# Fitting a nanobody to a bacterial carrier domain

The surface that this nanobody covers is a patch of helices and loops on a bacterial carrier domain-containing protein. Aspartate and glutamate side chains lie across it, interspersed with nonpolar ones.

Target sequence: MTPDDFTRVIGEALTAVAPEIDPKSIEPGVSFRDQFDLDSMDFLNFVIALHKKLGIDIPEADYPRLYTLDNAVAYLASKAGAPRTADT

Starting nanobody: EVQLVESGGGLVQAGGSLRLSCAASGFSFHNGNFGWYRQAPGKQRVVVASIRGFGATDYPDSVKGRFTISRDNAKNTVYLQMNSLKPEDTAVYYCAKLRRKTGEPDHWGQGTQVTVSS

Modelled complex:
């Protein structure tokens, strides 16, 4: 998956939690919780949606790495880049 | 951090019009929900307009048809157009950022005074 693929999946997960969100309006360095007014349950549902879409386990200790678009793309890429990409 | 700065208040004659502005920063403005509130001396602060991130607006009956809330996403600014002003509209007007799920304010501006003379 490319960074653009992760960006699109993140946008889909956000709109599943808050349907009024425009993914094109995401400010990459601003926390999702602040920019979209997500409460703790909304953020948890966002993480659950990411897990369902990507099949990636996200331990609670890693949640701070998902607070912004930039950090979330980098984190998810690192998790998806584990041993599966070593065949090249 | 969320910052809200109101401007445009002043003295106006009854029947007149005034436009308030609220400059917002520190978040993605496009998805923000906002309200205008007012507080007359000795009274509690009450909502007079609200606008959601997708543009839906709401007004109490006391101002419906006279007040219009709007937003300019390019300028990160919320407006309150107040027409057919009455002395009872005299108050300090506050811009607020609203919680998406509850509609309750969680960030306030400093307020701007509106005085309507008869």
């Amino acid at each position: 998956m490319t960074p653009d693929d992760f960006t699109r999946v993140i946008g889909e997960a956000l709109t599943a939690v808050a349907p009024e969100i425009d993914p094109k309006s995401i400010e990459p360095g601003v926390s999702f919780r602040d920019q979209f007014d997500l409460d703790s349950m909304d953020f948890l549902n966002f993480v659950i949606a990411l897990h369902k879409k990507l099949g990636i386990d996200i331990p609670e200790a890693d949640y701070p790495r998902l607070y912004t678009l930039d950090n979330a793309v980098a984190y998810l890429a690192s998790k998806a880049g584990a041993p599966r990409t070593a065949d090249t | 951090e969320v910052q809200l700065v109101e401007s445009g208040g002043g003295l106006v004659q009854a029947g007149g019009s005034l436009r308030l502005s609220c400059a917002a920063s520190g978040f993605s403005f496009h998805n923000g929900n906002f309200g205008w509130y007012r507080q007359a001396p000795g009274k509690q602060r009450v909502v007079v307009a609200s606008i959601r991130g997708f543009g839906a607006t709401d007004y109490p009956d006391s101002v419906k048809g006279r007040f219009t809330i709007s937003r300019d996403n390019a300028k990160n600014t919320v407006y309150l157009q107040m027409n057919s002003l009455k002395p009872e509209d005299t108050a300090v007007y506050y811009c607020a950022k609203l919680r998406r799920k509850t509609g309750e304010p969680d960030h306030w501006g400093q307020g701007t005074q509106v005085t309507v003379s008869s």

All structures and outcomes here come from computation, and none has been measured. Residues are numbered sequentially along each chain, without an antibody scheme. Each variant is made from the working design, the best so far, and compared with it. The starting nanobody has no reliably predicted position on the target.

## Variant 1

Phenylalanine 27 to arginine and asparagine 31 to methionine are assessed together in CDR1, the first binding loop. The predicted verdict is a loss. The binder is not placed reliably before or after, so contacts cannot explain the result, and neither swap can be singled out.

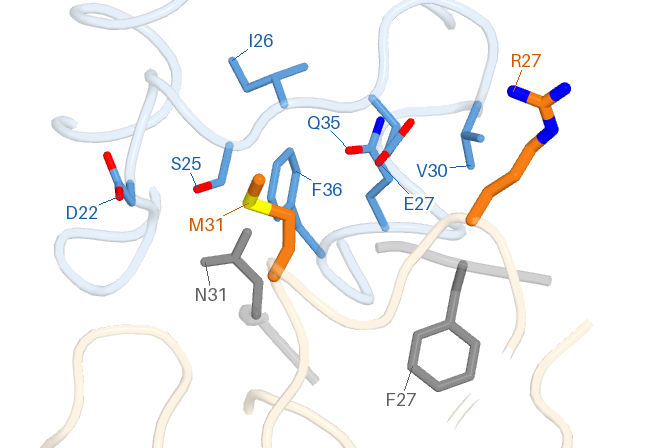
Phenylalanine 27 to arginine and asparagine 31 to methionine, with old side chains gray, new ones orange, and target residues including Ser25, Glu27 and Phe36 blue. Dashes in these pictures mark polar contacts in a single prediction; the text counts only contacts that most of the models share.

## Variant 2

In the modelled complex, the variant with phenylalanine 27 to tyrosine in CDR1 and arginine 99 to asparagine in CDR3 binds less favorably than the working design. The pair adds a hydroxyl and removes a positive charge, but the placement remains too uncertain to show which matters. The starting sequence stays.

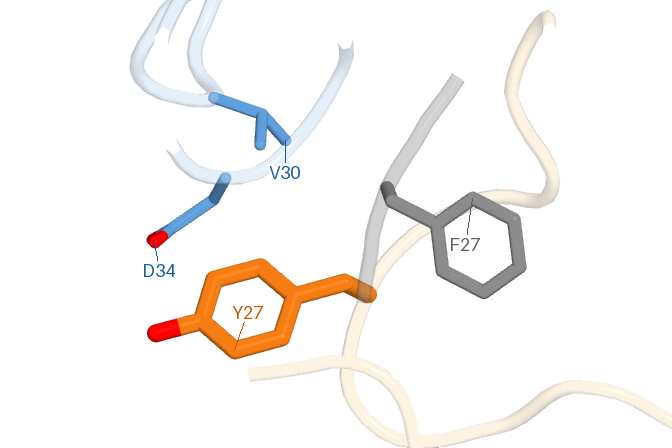
Phenylalanine 27 to tyrosine near target Val30 and Asp34, with the old binder superimposed on the new pose.

## Variant 3

Changing glycine 32 to leucine in CDR1 is expected to make binding far tighter. The previously unplaced binder now takes a defined position, with its Leu32 against target Asp37. Leucine supplies a packing surface that glycine lacks and also restricts the backbone, so it may both fill space and steady the loop. This becomes the working design.

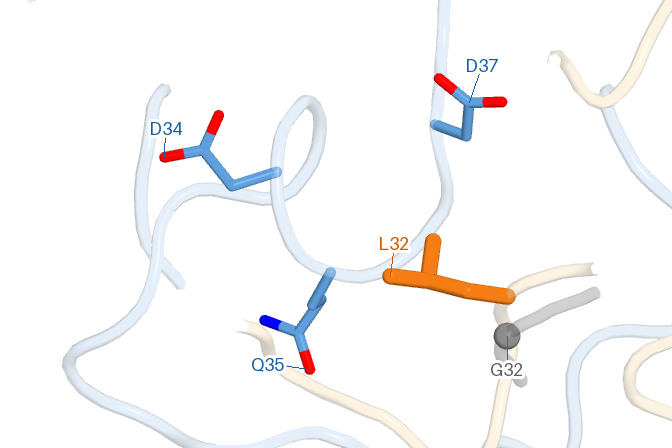
Glycine 32 to leucine, with target Asp34, Gln35 and Asp37.

## Variant 4

For serine 28 to threonine in CDR1, the computed verdict is a loss. Both side chains rest against target Gln35, and binder Phe54 gains a contact with target Ile21, so the contacts offer no clear cause. Threonine's extra methyl may fit the loop less well. Serine is kept.

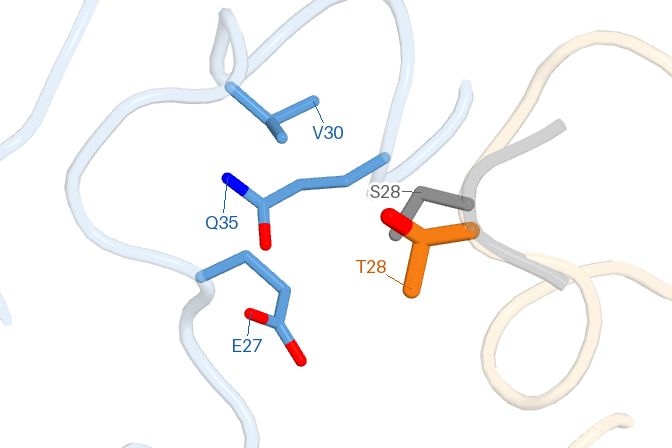
Serine 28 to threonine, with target Glu27, Val30 and Gln35.

## Variant 5

With arginine 100 to lysine in CDR3, the modelled nanobody binds far less favorably than the working design. Binder Arg100 lies against target Ala18 and Asp37, hydrogen bonds with that aspartate, and forms a salt bridge with target Asp42. With lysine, the binder's placement becomes uncertain. Because the charge is preserved, arginine's reach and its flat, hydrogen-bonding guanidinium group probably matter. Arginine stays.

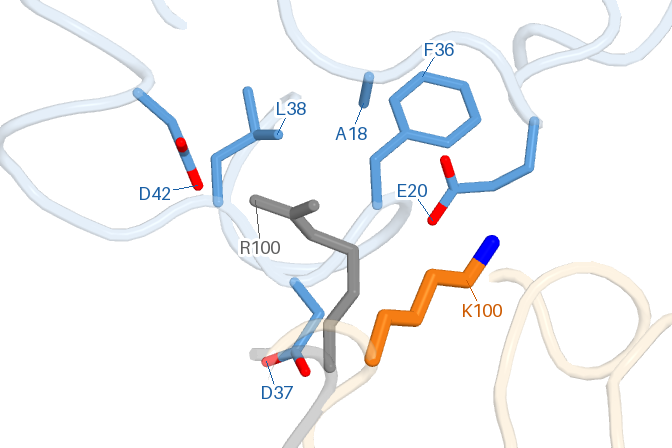
Arginine 100 to lysine, with target residues including Ala18, Asp37 and Asp42.

## Variant 6

Introducing arginine 99 to leucine and lysine 101 to leucine into CDR3 is predicted to make binding far weaker. Binder Arg99 only grazes target Asp37, whereas binder Lys101 forms salt bridges with target Asp39 and Asp42. Leucines cannot pair with these acids, and no dependable complex emerges. The pair is dropped, with each swap's share of the loss unresolved.

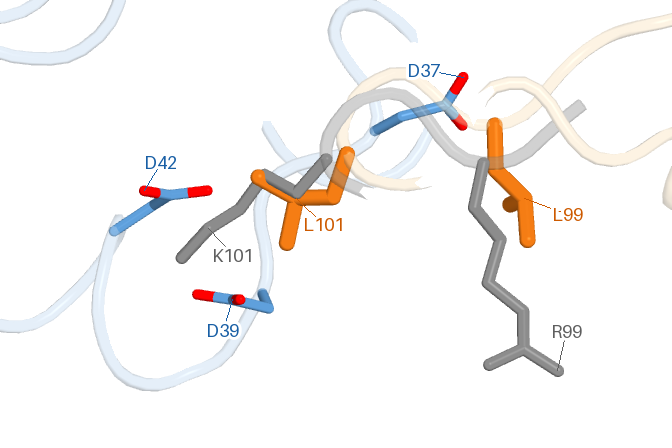
Arginine 99 to leucine and lysine 101 to leucine, with target Asp37, Asp39 and Asp42.

## Variant 7

Lysine 101 to serine is assessed alone, and the predicted verdict is a large loss. Short, neutral serine cannot replace the salt bridges to target Asp39 and Asp42, and the binder again lacks a settled position. Replacing this lysine is thus costly even with binder Arg99 intact, so it is retained.

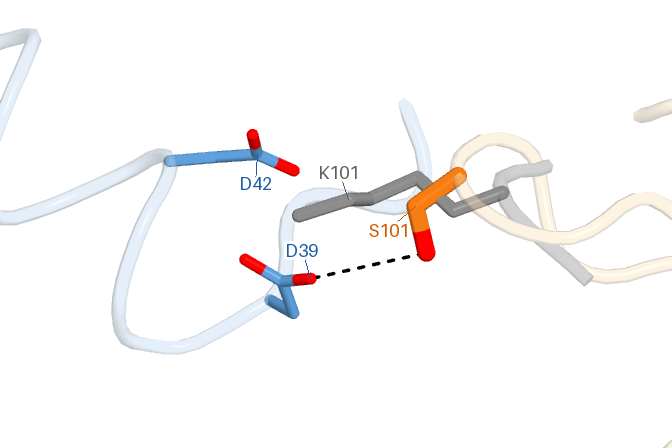
Lysine 101 to serine, with target Asp39 and Asp42.

## Variant 8

In the computed complex, the CDR1 variant histidine 30 to arginine binds more favorably than the working design. Histidine touches target Ser25 and hydrogen bonds to its backbone, while arginine merely brushes target Ser25 and Glu27. Since direct contact lessens, the gain may come from longer-range attraction to the acidic surface. Arg30 joins Leu32 in the working design.

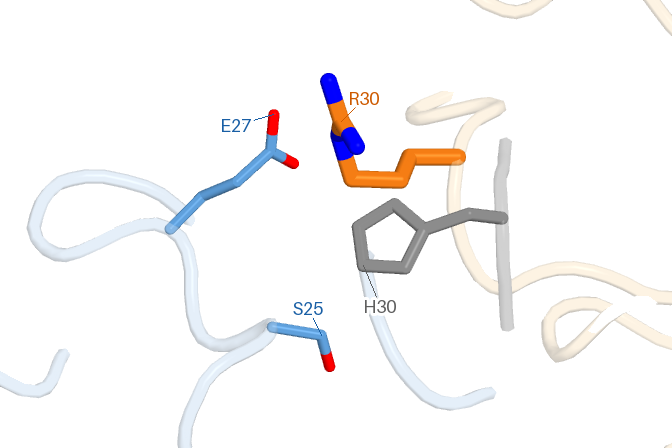
Histidine 30 to arginine, with target Ser25 and Glu27.

## Variant 9

Changing arginine 30 to aspartate is expected to make binding far weaker. Light contact with target Ser25 and Glu27 gives way to a negative charge near that glutamate. Repulsion is the likely cause, consistent with the order at this position: positive arginine first, mostly neutral histidine next, negative aspartate apparently last. Arginine stays.

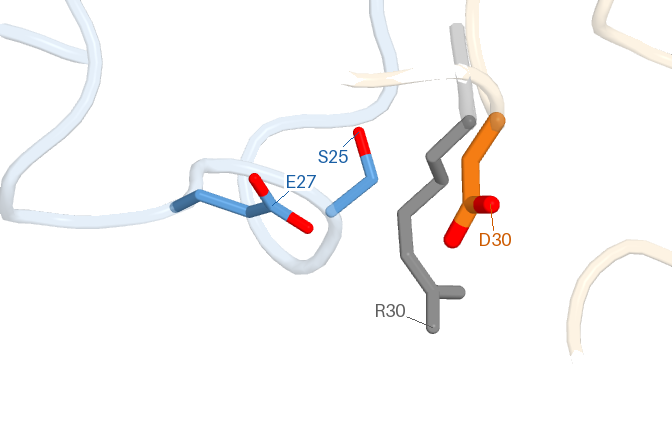
Arginine 30 to aspartate, with target Ser25 and Glu27.

## Variant 10

For serine 28 to asparagine, the predicted verdict is a loss. Asparagine keeps serine's contact with target Gln35 and also reaches target Val30, yet the added contact brings no net benefit. Together with the threonine result, this suggests that the position suits a very small side chain. Serine remains.

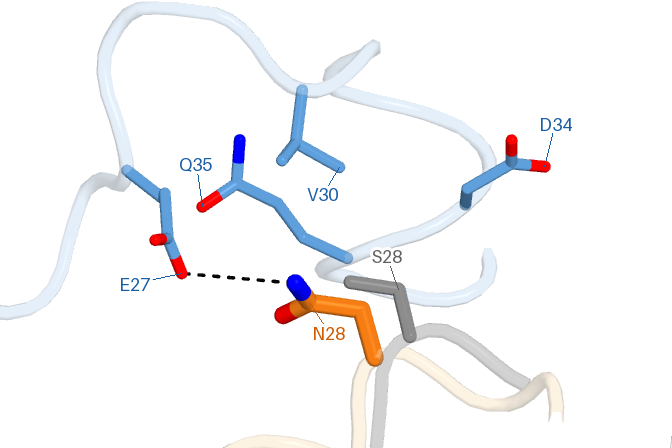
Serine 28 to asparagine, with target Glu27, Val30, Asp34 and Gln35.

## Variant 11

With lysine 101 to histidine, the modelled nanobody binds far less favorably than the working design. Histidine touches and hydrogen bonds to target Asp42, but the salt bridges to target Asp39 and Asp42 disappear. Neighboring binder Arg100 also loses its packing against target Ala18 and Glu20 and its hydrogen bond to the backbone of target Phe36. A shorter, mostly uncharged side chain seems to unsettle this part of the loop, and lysine is kept.

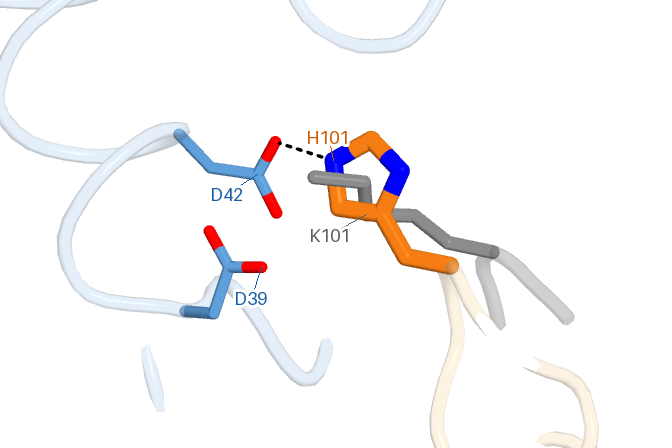
Lysine 101 to histidine, with target Asp39 and Asp42.

## Variant 12

Changing arginine 100 to valine is predicted to make binding far weaker. In the current working design, this arginine bridges target Glu20 and Asp42, lies against target Ala18, and hydrogen bonds with target Phe36 and Asp37. Valine has neither the length nor the charge to span that site, which probably explains why the binder can no longer be placed reliably. The swap is dropped.

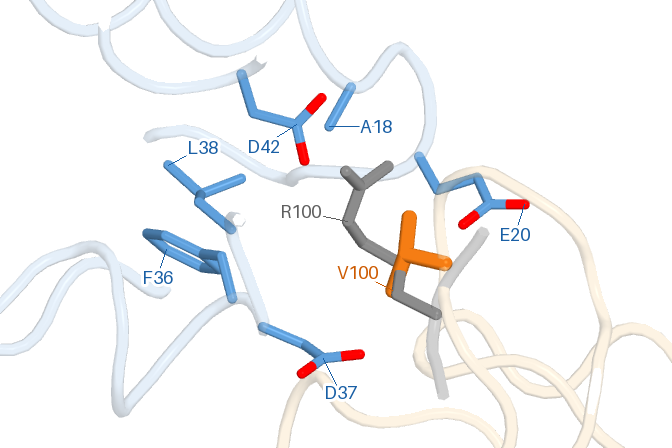
Arginine 100 to valine, with target residues including Glu20, Phe36, Asp37 and Asp42.

## Variant 13

Phenylalanine 54 to leucine is assessed in CDR2, and the computed verdict is roughly neutral. Either side chain rests against target Glu20, so the aromatic ring appears to offer nothing special. The working design is unchanged.

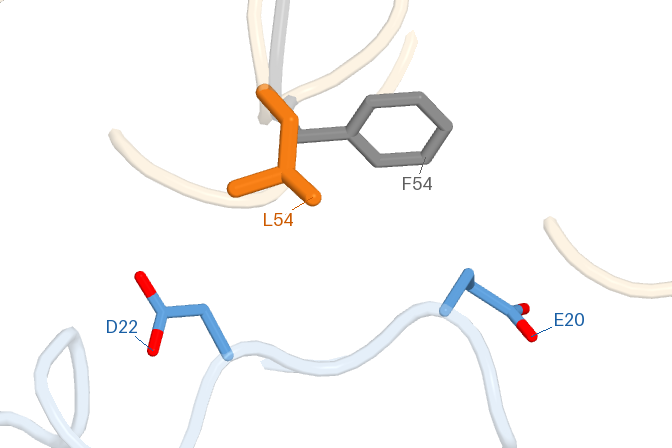
Phenylalanine 54 to leucine, with target Glu20 and Asp22.

## Variant 14

In the modelled complex, the CDR2 variant with phenylalanine 54 to asparagine and aspartate 58 to asparagine binds more favorably than the working design. Binder Asn54 only skims target Glu20, where phenylalanine packed, and binder position 58 has no consistent target contact before or after. A polar group may suit the glutamate's surroundings, or removing a negative charge may ease repulsion from the target. The effects cannot be separated, and both swaps are carried forward.

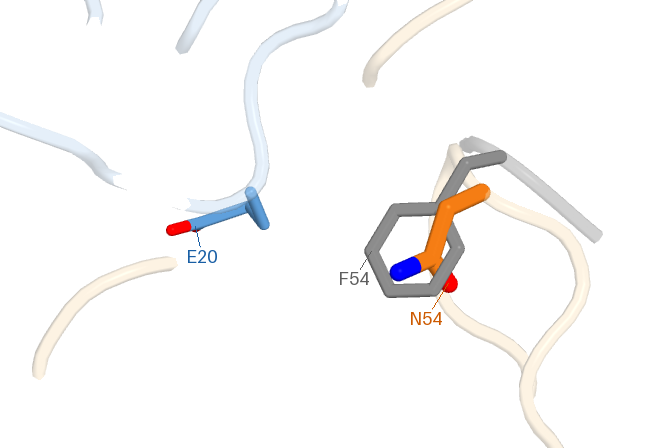
Phenylalanine 54 to asparagine, with target Glu20.

## Variant 15

Changing leucine 98 to histidine in CDR3 is expected to make binding far weaker. Both residues make only marginal contact with target Asp37, and binder Arg30 gains packing against target Glu27, so the contacts do not explain the loss. Leucine may instead support the shape of CDR3, and it stays.

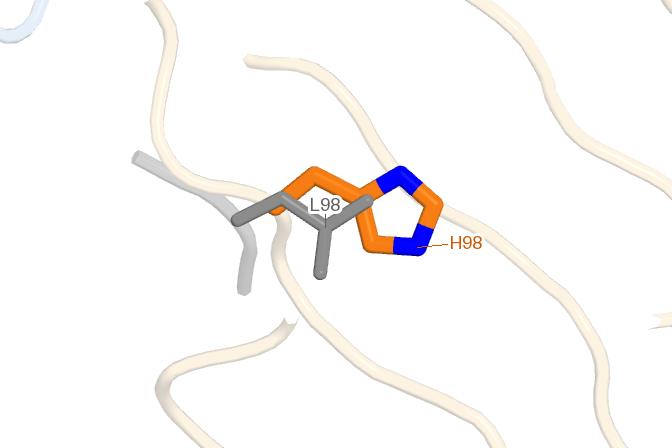
Leucine 98 to histidine, with no target residue near enough to be drawn.

## Variant 16

For arginine 99 to serine, the predicted verdict is a loss. Binder Arg99 now forms a salt bridge with target Asp37, which serine scarcely reaches. Binder Arg100 gains a hydrogen bond to that aspartate's backbone, but this apparently does not make up for the lost charge pair. Arginine is retained.

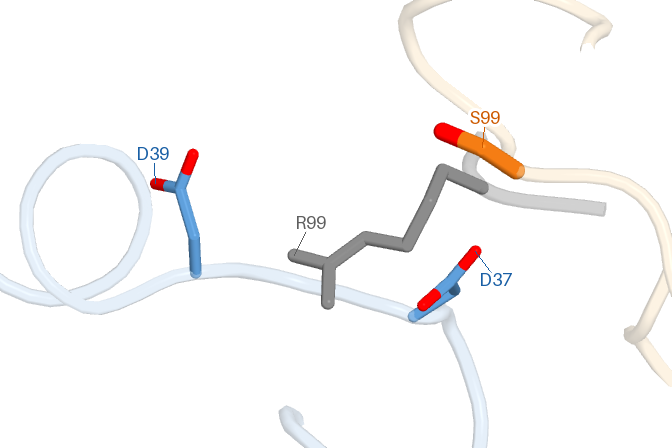
Arginine 99 to serine, with target Asp37 and Asp39.

## Variant 17

With phenylalanine 29 to isoleucine in CDR1, the modelled nanobody binds less favorably than the working design. Neither residue contacts the target consistently, but the neighbors' contacts change. Binder Ser28 loses its packing against target Gln35, while binder Arg30 gains a salt bridge to target Glu27, binder Leu32 meets target Phe36, and binder Arg100 gains a hydrogen bond to the backbone of target Asp37. These mixed changes leave the cause unclear, though phenylalanine may brace the loop from within. It is kept.

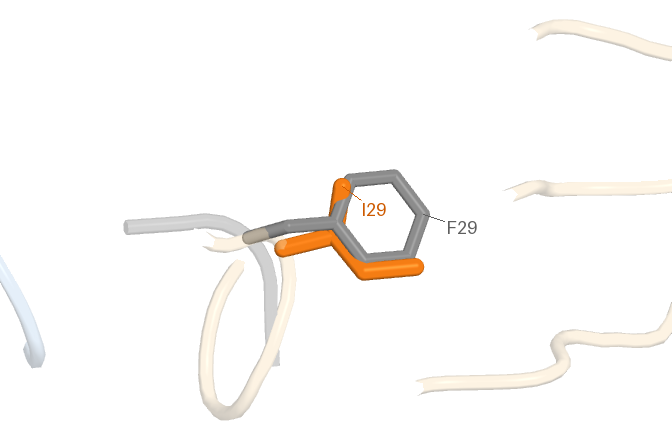
Phenylalanine 29 to isoleucine, with no target residue near enough to be drawn.

## The final design

The best design overall is variant 14: EVQLVESGGGLVQAGGSLRLSCAASGFSFRNLNFGWYRQAPGKQRVVVASIRGNGATNYPDSVKGRFTISRDNAKNTVYLQMNSLKPEDTAVYYCAKLRRKTGEPDHWGQGTQVTVSS

It carries histidine 30 to arginine, glycine 32 to leucine, phenylalanine 54 to asparagine and aspartate 58 to asparagine. Its predicted binding is far better than that of the start, and its interface is modelled with confidence.

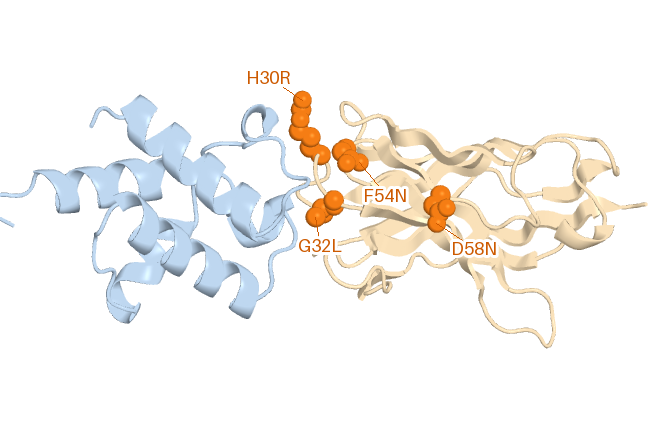
The final complex, with the target pale blue, the binder pale orange, and side chains that differ from the start as orange spheres.

## What this target wants from a binder

The predictions favor a positively charged CDR3 facing the target's acids. Binder Arg100 spans target Glu20 and Asp42, and even lysine is a poor substitute. Binder Lys101 pairs with target Asp39 and Asp42, and binder Arg99 with target Asp37. Salt bridges also join binder Lys97 to target Asp37 and binder Arg52 to target Glu20, while binder Asp106 sits near the like charge of target Asp37, though no variant tests these positions.

In the binder's CDR1, the predictions favor leucine at 32 against target Asp37, a positive side chain at 30, and a small serine at 28, which hydrogen bonds to target Glu27 and touches target Gln35. Binder Asn31 adds a hydrogen bond to target Ser25 and packing against target Phe36. In CDR2, asparagines at 54 and 58 are favored as a pair.

The predictions argue against removing positive charge from binder positions 99 to 101, placing an acid at 30, or enlarging the side chain at 28. They also favor keeping binder Phe29 and Leu98, which hardly meet the target but may hold the contacting loops in shape.